# Mutations in a minibinder against a nucleotidyltransferase

Nucleotidyltransferase target: MSLDITSLKSAIEQLQDALVIYESELARNNPHLQKHLRGASIQAFEFTYELSFKMIRRSLETFFQIDVANMTFNRIIREAYAHQIIGSELLVWQEYRKNRTITSHTYSEKNAQKVFEGTSDFLTEAKYLLSRLQELNKYD

Starting minibinder: MVREALRRLEAGEGGPSALEITRAFVRRYIAHVASLEDSEYREAQMAHARELLGIVEDLIEEEAQ

Predicted complex (target, then binder):
């Protein structure tokens, strides 16, 4: 039994590429471009977060036969952590969720910068998740 | 990979310019957004991604002067 992780992998690559270009000399020397690359990074975080949470739910069902349909966010994350599907504990994932919620209302510079500052840590988490899903898929 | 392409460029090893690397990234982003289901969200993301492409292309044109 296996999961299709192609979309998650693509989203992770897009987030990583956005952050790499954002940190480049080109972006540092072109503030207007860098501001739009920050926007692209936040959008890539949105995609990656949504796909990551979807894959967390699917992996609990597929590999561990856990019915998540009626579980709260907190319970799903605690289950995922207990099964080593994710690397960080509930409090960290609650911040990622909070940042995802803010992106629906990121019309202020302060909110955009706050969400952006969390995207690199989320990239690390999403890479851990992808690696775990690749390992779990090996048994198919 | 963008990371390796930028590293090579910054080390003087040649390859596409930083703007060309950025344009390629934005084009992949546009293609990704285009693959999403048709929705108001998809349309908003496409508009933003195309605006970013325009900025990059303007900078490329300015460097050609």

Every structure and every change in binding described here is a computational prediction, not a measurement.

## Step 1: L52S

The mutation L52S, in helix 3 of the binder, is predicted to diminish binding sharply. The leucine rests against target H36, whereas the shorter, polar serine hardly reaches that ring. Binder Y41 gains packing against target E46, but this apparently cannot make up for the nonpolar surface removed. The starting design remains the parent sequence, the best so far and the basis for the next mutation.

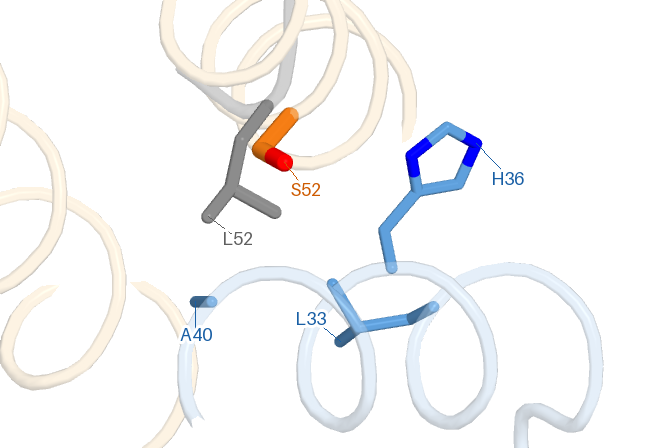
L52S beside target L33, H36 and A40, with the old side chain in gray, the new one in orange and target residues in blue. Throughout, dashed lines are the polar contacts of just the one model drawn; a bond that most other predictions lack is treated as absent in the text.

## Step 2: T22Y

In binder helix 2, T22Y is predicted to destabilize the complex severely. Tyrosine keeps the threonine's contact with target I21, reaches target L26 and L33, and hydrogen-bonds to target S24. Elsewhere, binder H32 meets target S10, but binder V2, Y41 and E51 lose interactions with target V20, E46 and H36, respectively. The bulky ring may make its local gains by disturbing the wider fit, and T22 is retained.

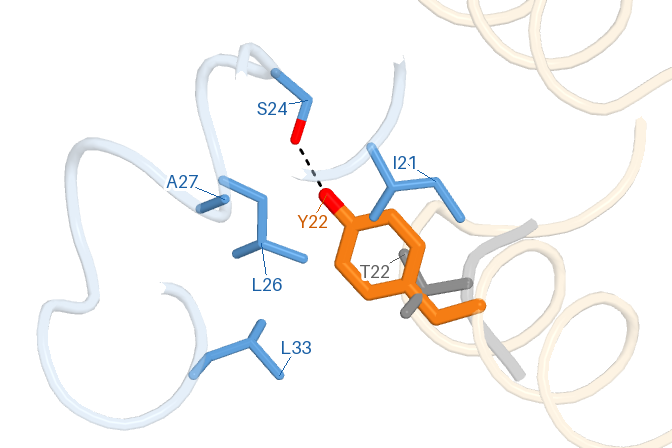
T22Y among target I21, S24, L26 and L33.

## Step 3: R28H

R28H, also in binder helix 2, is predicted to diminish binding. The long, positively charged arginine forms a salt bridge with target D17. Histidine is shorter and mostly neutral, and it only grazes target Q14. Loss of the charge pair is the likely cost, and the parent sequence keeps its arginine.

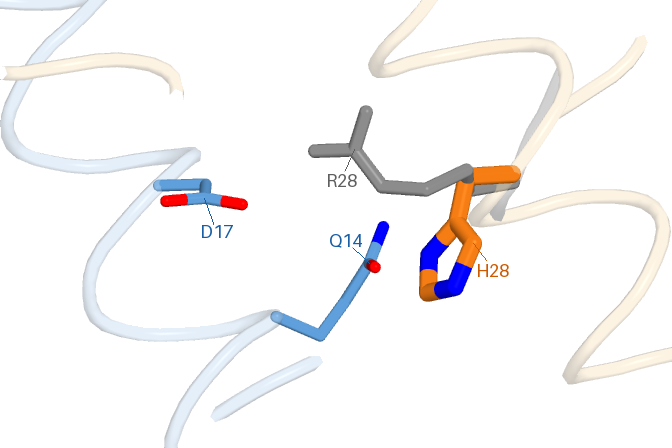
R28H with target Q14 and D17.

## Step 4: L59F

Toward the end of binder helix 3, L59F is predicted to destabilize the complex markedly. Both side chains lie against target L33, while farther away binder Q45 loses its packing with target Q43. These contacts do not readily explain so large an effect, although a rigid aromatic ring may be harder to accommodate than leucine. The mutation is dropped.

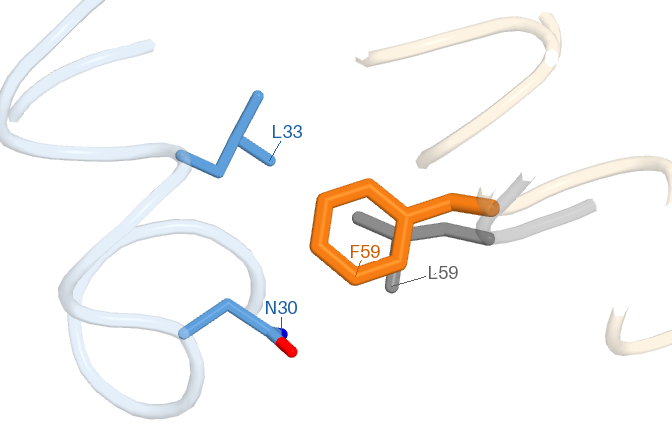
L59F next to target N30 and L33.

## Step 5: F25R

F25R, in the middle of binder helix 2, is predicted to diminish binding greatly. Phenylalanine covers a patch of target helix formed by Q14, D17, A18 and I21. The arginine variant cannot be placed reliably on the target, so its contacts are unknown. A flexible, charged side chain is probably a poor substitute for the hydrophobic ring, even with acidic target D17 nearby. F25 stays.

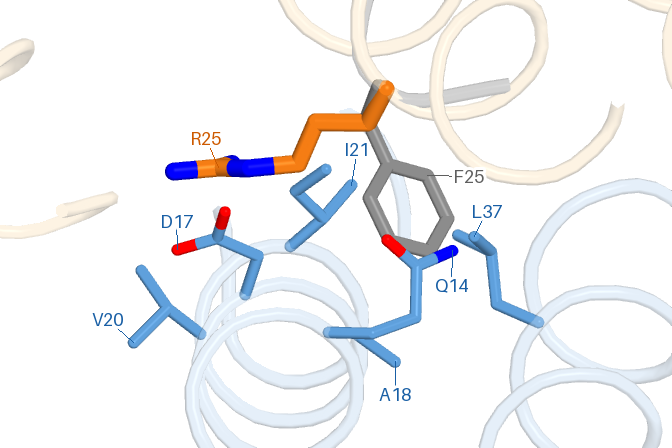
F25R, with the variant overlaid on the parent's pose, near target Q14, D17, A18 and I21.

## Step 6: R3N

Predicted binding is essentially unchanged by R3N in binder helix 1. Arginine touches target V20 and sits close to the like charge of target K127. Asparagine preserves the V20 contact and removes that charge, so any repulsion appears to matter little. With no clear advantage, the mutation is not carried forward.

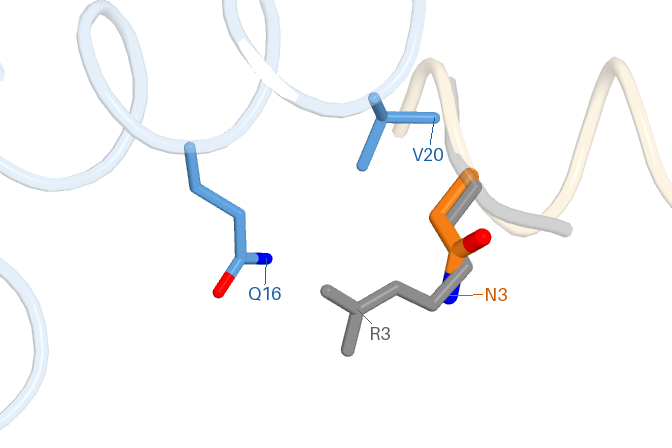
R3N alongside target Q16 and V20.

## Step 7: F25S

Placing serine in binder helix 2 with F25S is predicted to destabilize the complex strongly. As with arginine, no dependable bound arrangement emerges. Serine is too small to span the surface that phenylalanine covers from target Q14 to I21. The similar results for long and short polar residues suggest that this site needs hydrophobic bulk, and the parent sequence is unchanged.

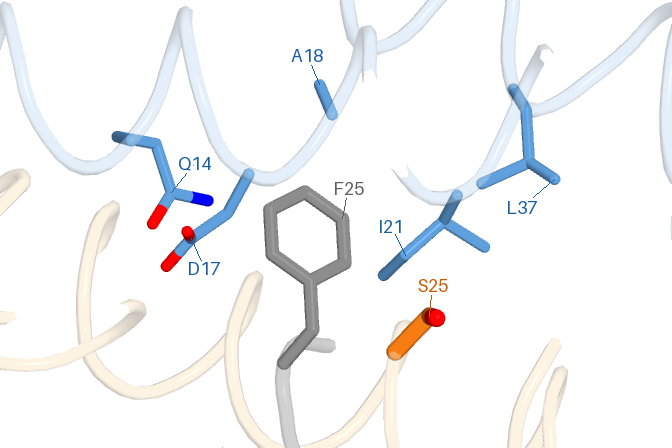
F25S, with the variant superimposed on the parent's pose, beside target Q14, D17, A18 and I21.

## Step 8: L59M

L59M is predicted to leave the stability of the complex about the same. From binder helix 3, methionine maintains the leucine's contact with target L33 and also reaches N30 in a target loop. Compared with L59F, this suggests that the site accepts an adaptable nonpolar chain more readily than a ring. Leucine remains in the parent sequence.

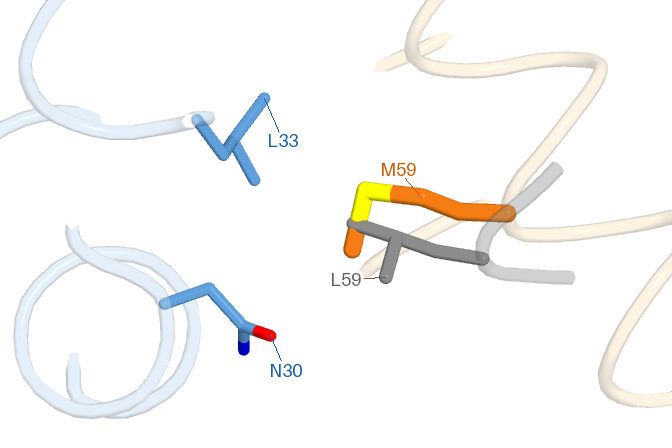
L59M with target N30 and L33.

## Step 9: T22I and I55Y

Together, T22I in binder helix 2 and I55Y in helix 3 are predicted to diminish binding. Binder I22 keeps target I21 and adds target L26. Binder Y55 still meets target H32 and L33 and hydrogen-bonds to target N30, but gives up the isoleucine's contact with target H36. Binder Y41 also gains packing with target E46. Uncovering H36 may contribute, though the effect cannot be assigned to either mutation alone. Neither is kept.

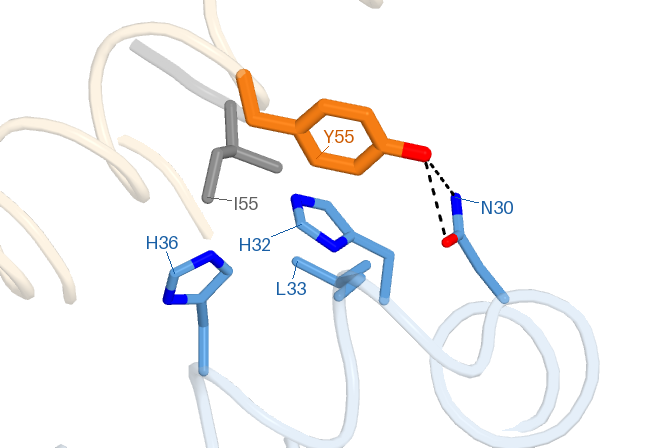
I55Y among target N30, H32, L33 and H36.

## Step 10: H32W

Little change in binding is predicted for H32W in binder helix 2. The histidine leans on target F47, and the larger tryptophan extends that contact to target A11 and Q14. Binder H48 also meets target A40. The added contact brings no evident benefit, so the binder retains H32.

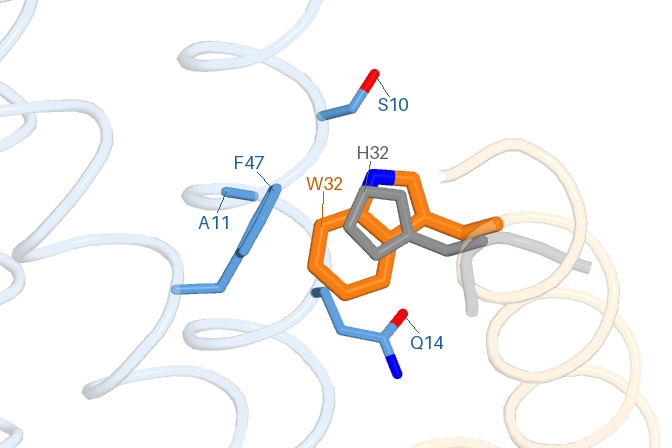
Binder mutation H32W near target S10, A11, Q14 and F47.

## Step 11: Y29R

Y29R, in binder helix 2, is predicted to boost binding. Tyrosine lies against target Q14 and Q43, whereas arginine contacts target A40 and hydrogen-bonds to Q43. Its flexible chain and hydrogen-bond donors plausibly suit these glutamines. Helix 3 may contribute too, since binder H48 and L59 now touch target A40 and N30, respectively, and binder E51 hydrogen-bonds to target H36. This variant becomes the parent sequence.

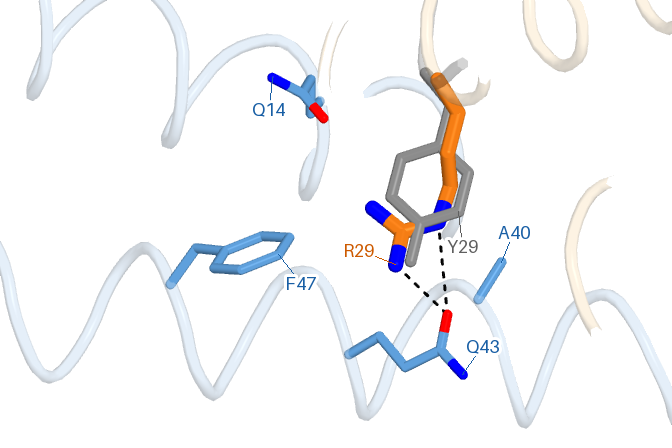
Y29R surrounded by target Q14, A40, Q43 and F47.

## Step 12: Q45W

In binder helix 3, Q45W is predicted to stabilize the complex. Glutamine touches and hydrogen-bonds to target Q43. Tryptophan stays against Q43, reaches target F47 and forms a hydrogen bond with target E46, while binder Y41 loses contact with F47. The indole offers a broad aromatic face and an NH donor, which seem well matched to adjacent aromatic and acidic residues. Q45W joins Y29R in the parent sequence.

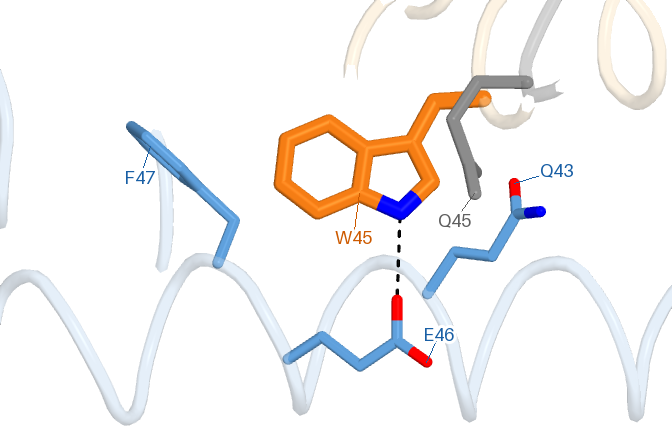
Q45W beside target Q43, E46 and F47.

## Step 13: F25R

Introduced alongside binder R29 and W45, F25R is again predicted to diminish binding drastically. The ring that covers target Q14, D17, A18 and I21 is gone, and the variant's position on the target is too uncertain to interpret. The gains at other positions apparently cannot replace this hydrophobic anchor, so F25 is retained.

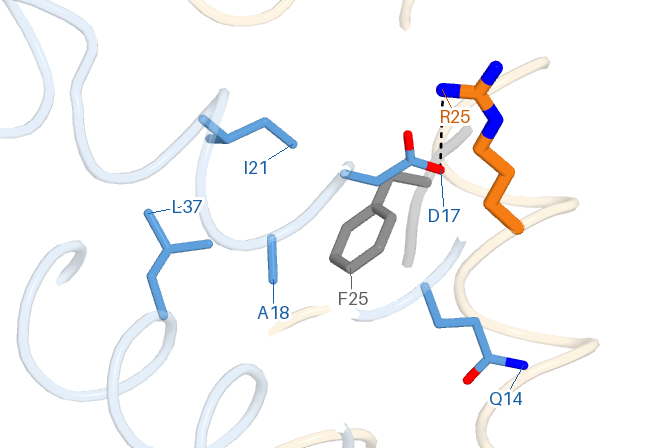
F25R with target Q14, D17, A18, I21 and L37.

## Step 14: L6T

The helix 1 mutation L6T is predicted to destabilize the complex. Binder L6 only brushes target V20 and S24, while threonine settles against target D17. Binder V2 loses target D17, V20 and I21, although binder R3, E10 and F25 pick up target E13, V20 and A40, respectively. This exchange suggests that helix 1 shifts, and that leucine helps to position it despite little direct contact. L6 stays.

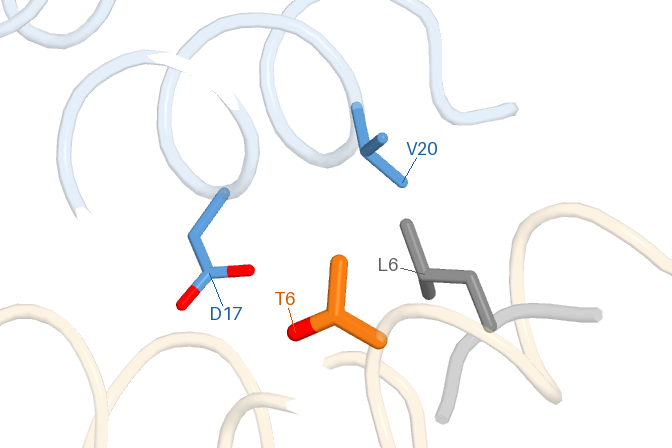
L6T near target D17 and V20, with the old binder overlaid on the new pose.

## Step 15: R3K and Y41D

The combination of R3K in binder helix 1 and Y41D in helix 3 is predicted to boost binding. Lysine touches target V20 as arginine does. Binder Y41 only skims target R100 and S104, whereas aspartate forms a salt bridge with R100. Binder W45 gains packing with target E46, while binder R29 loses its hydrogen bond to target Q43 and binder L59 leaves target N30. The new charge pair is a plausible explanation, but neither mutation is tested alone. Both enter the parent sequence.

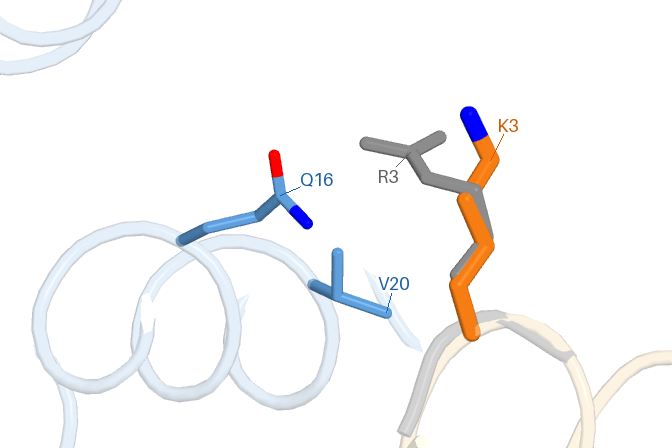
R3K next to target Q16 and V20.

## Step 16: W45Y

With W45Y in binder helix 3, the complex is predicted to be about as stable as before. Tyrosine reproduces the tryptophan's packing against target Q43, E46 and F47 and its hydrogen bond to E46. Binder R29 gains contact with target A40 and F47, including a hydrogen bond to the A40 backbone, while binder H48 loses one to the backbone of target H36. Either aromatic donor seems to serve, and W45 is kept.

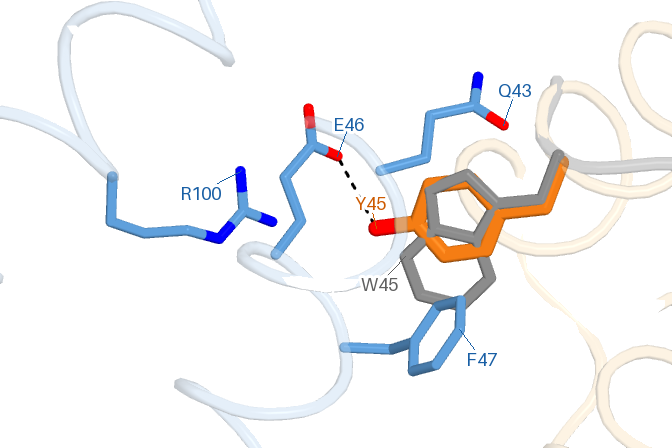
W45Y among target Q43, E46, F47 and R100.

## Step 17: A18K

A18K, in binder helix 2, is predicted to have little effect on binding. Lysine preserves the alanine's contact with target L26 and adds a salt bridge to target E25. The backbone of binder V2 also hydrogen-bonds to target D17, and binder L59 regains target N30. The cost of ordering and partly desolvating the lysine may offset these additions. The parent sequence keeps A18.

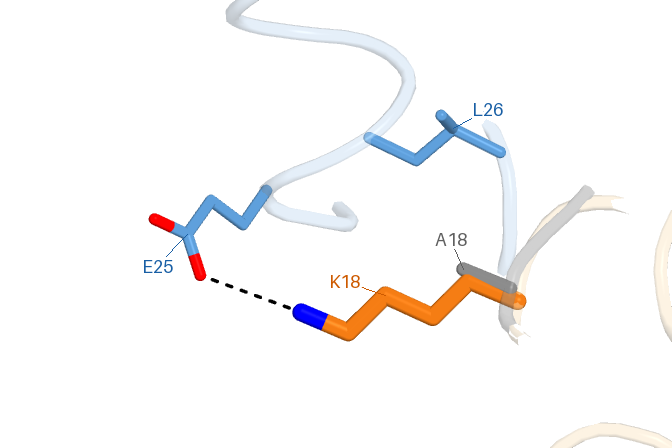
A18K beside target E25 and L26.

## The design carrying R3K, Y29R, Y41D and Q45W

The best design overall combines R3K, Y29R, Y41D and Q45W, which together are predicted to boost binding greatly over the start. Its interface is modelled with confidence.

Final sequence: MVKEALRRLEAGEGGPSALEITRAFVRRRIAHVASLEDSEDREAWMAHARELLGIVEDLIEEEAQ

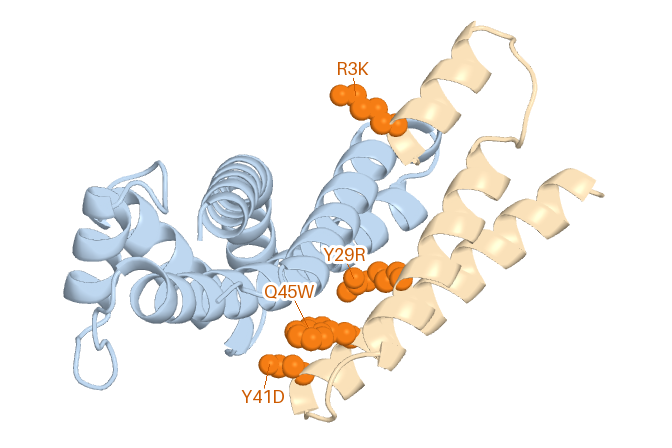
The whole final complex, with the target in pale blue, the binder in pale orange and the side chains changed by R3K, Y29R, Y41D and Q45W as orange spheres.

## What the target wants from a binder

The predictions favor a hydrophobic anchor flanked by long polar side chains on binder helix 2. Phenylalanine at position 25 covers target Q14, D17, A18 and I21, and arginine at 28 pairs with target D17. Arginine is also preferred to tyrosine at 29, although its partner varies between models and is target Q14 in the final one.

On binder helix 3, the predictions favor an aromatic hydrogen-bond donor at position 45, either tryptophan or tyrosine, against target Q43, E46 and F47. Aspartate at 41 complements target R100, with the caveat that it is assessed only together with R3K. Aliphatic side chains appear to suit the surface around target L33 and H36: leucine at binder position 52, leucine or methionine at 59 and, less certainly, isoleucine at 55. Binder L52 is not among the final direct contacts, so it may also support the fold.

The changes to avoid, on these predictions, are arginine or serine at binder position 25, histidine at 28, small polar replacements for L6 or L52, and bulky rings at 22 or 59. Extra contacts from binder positions 18 and 32 bring no clear predicted gain. A new interaction appears most useful when it matches the local chemistry of the target and leaves the hydrophobic anchor in place.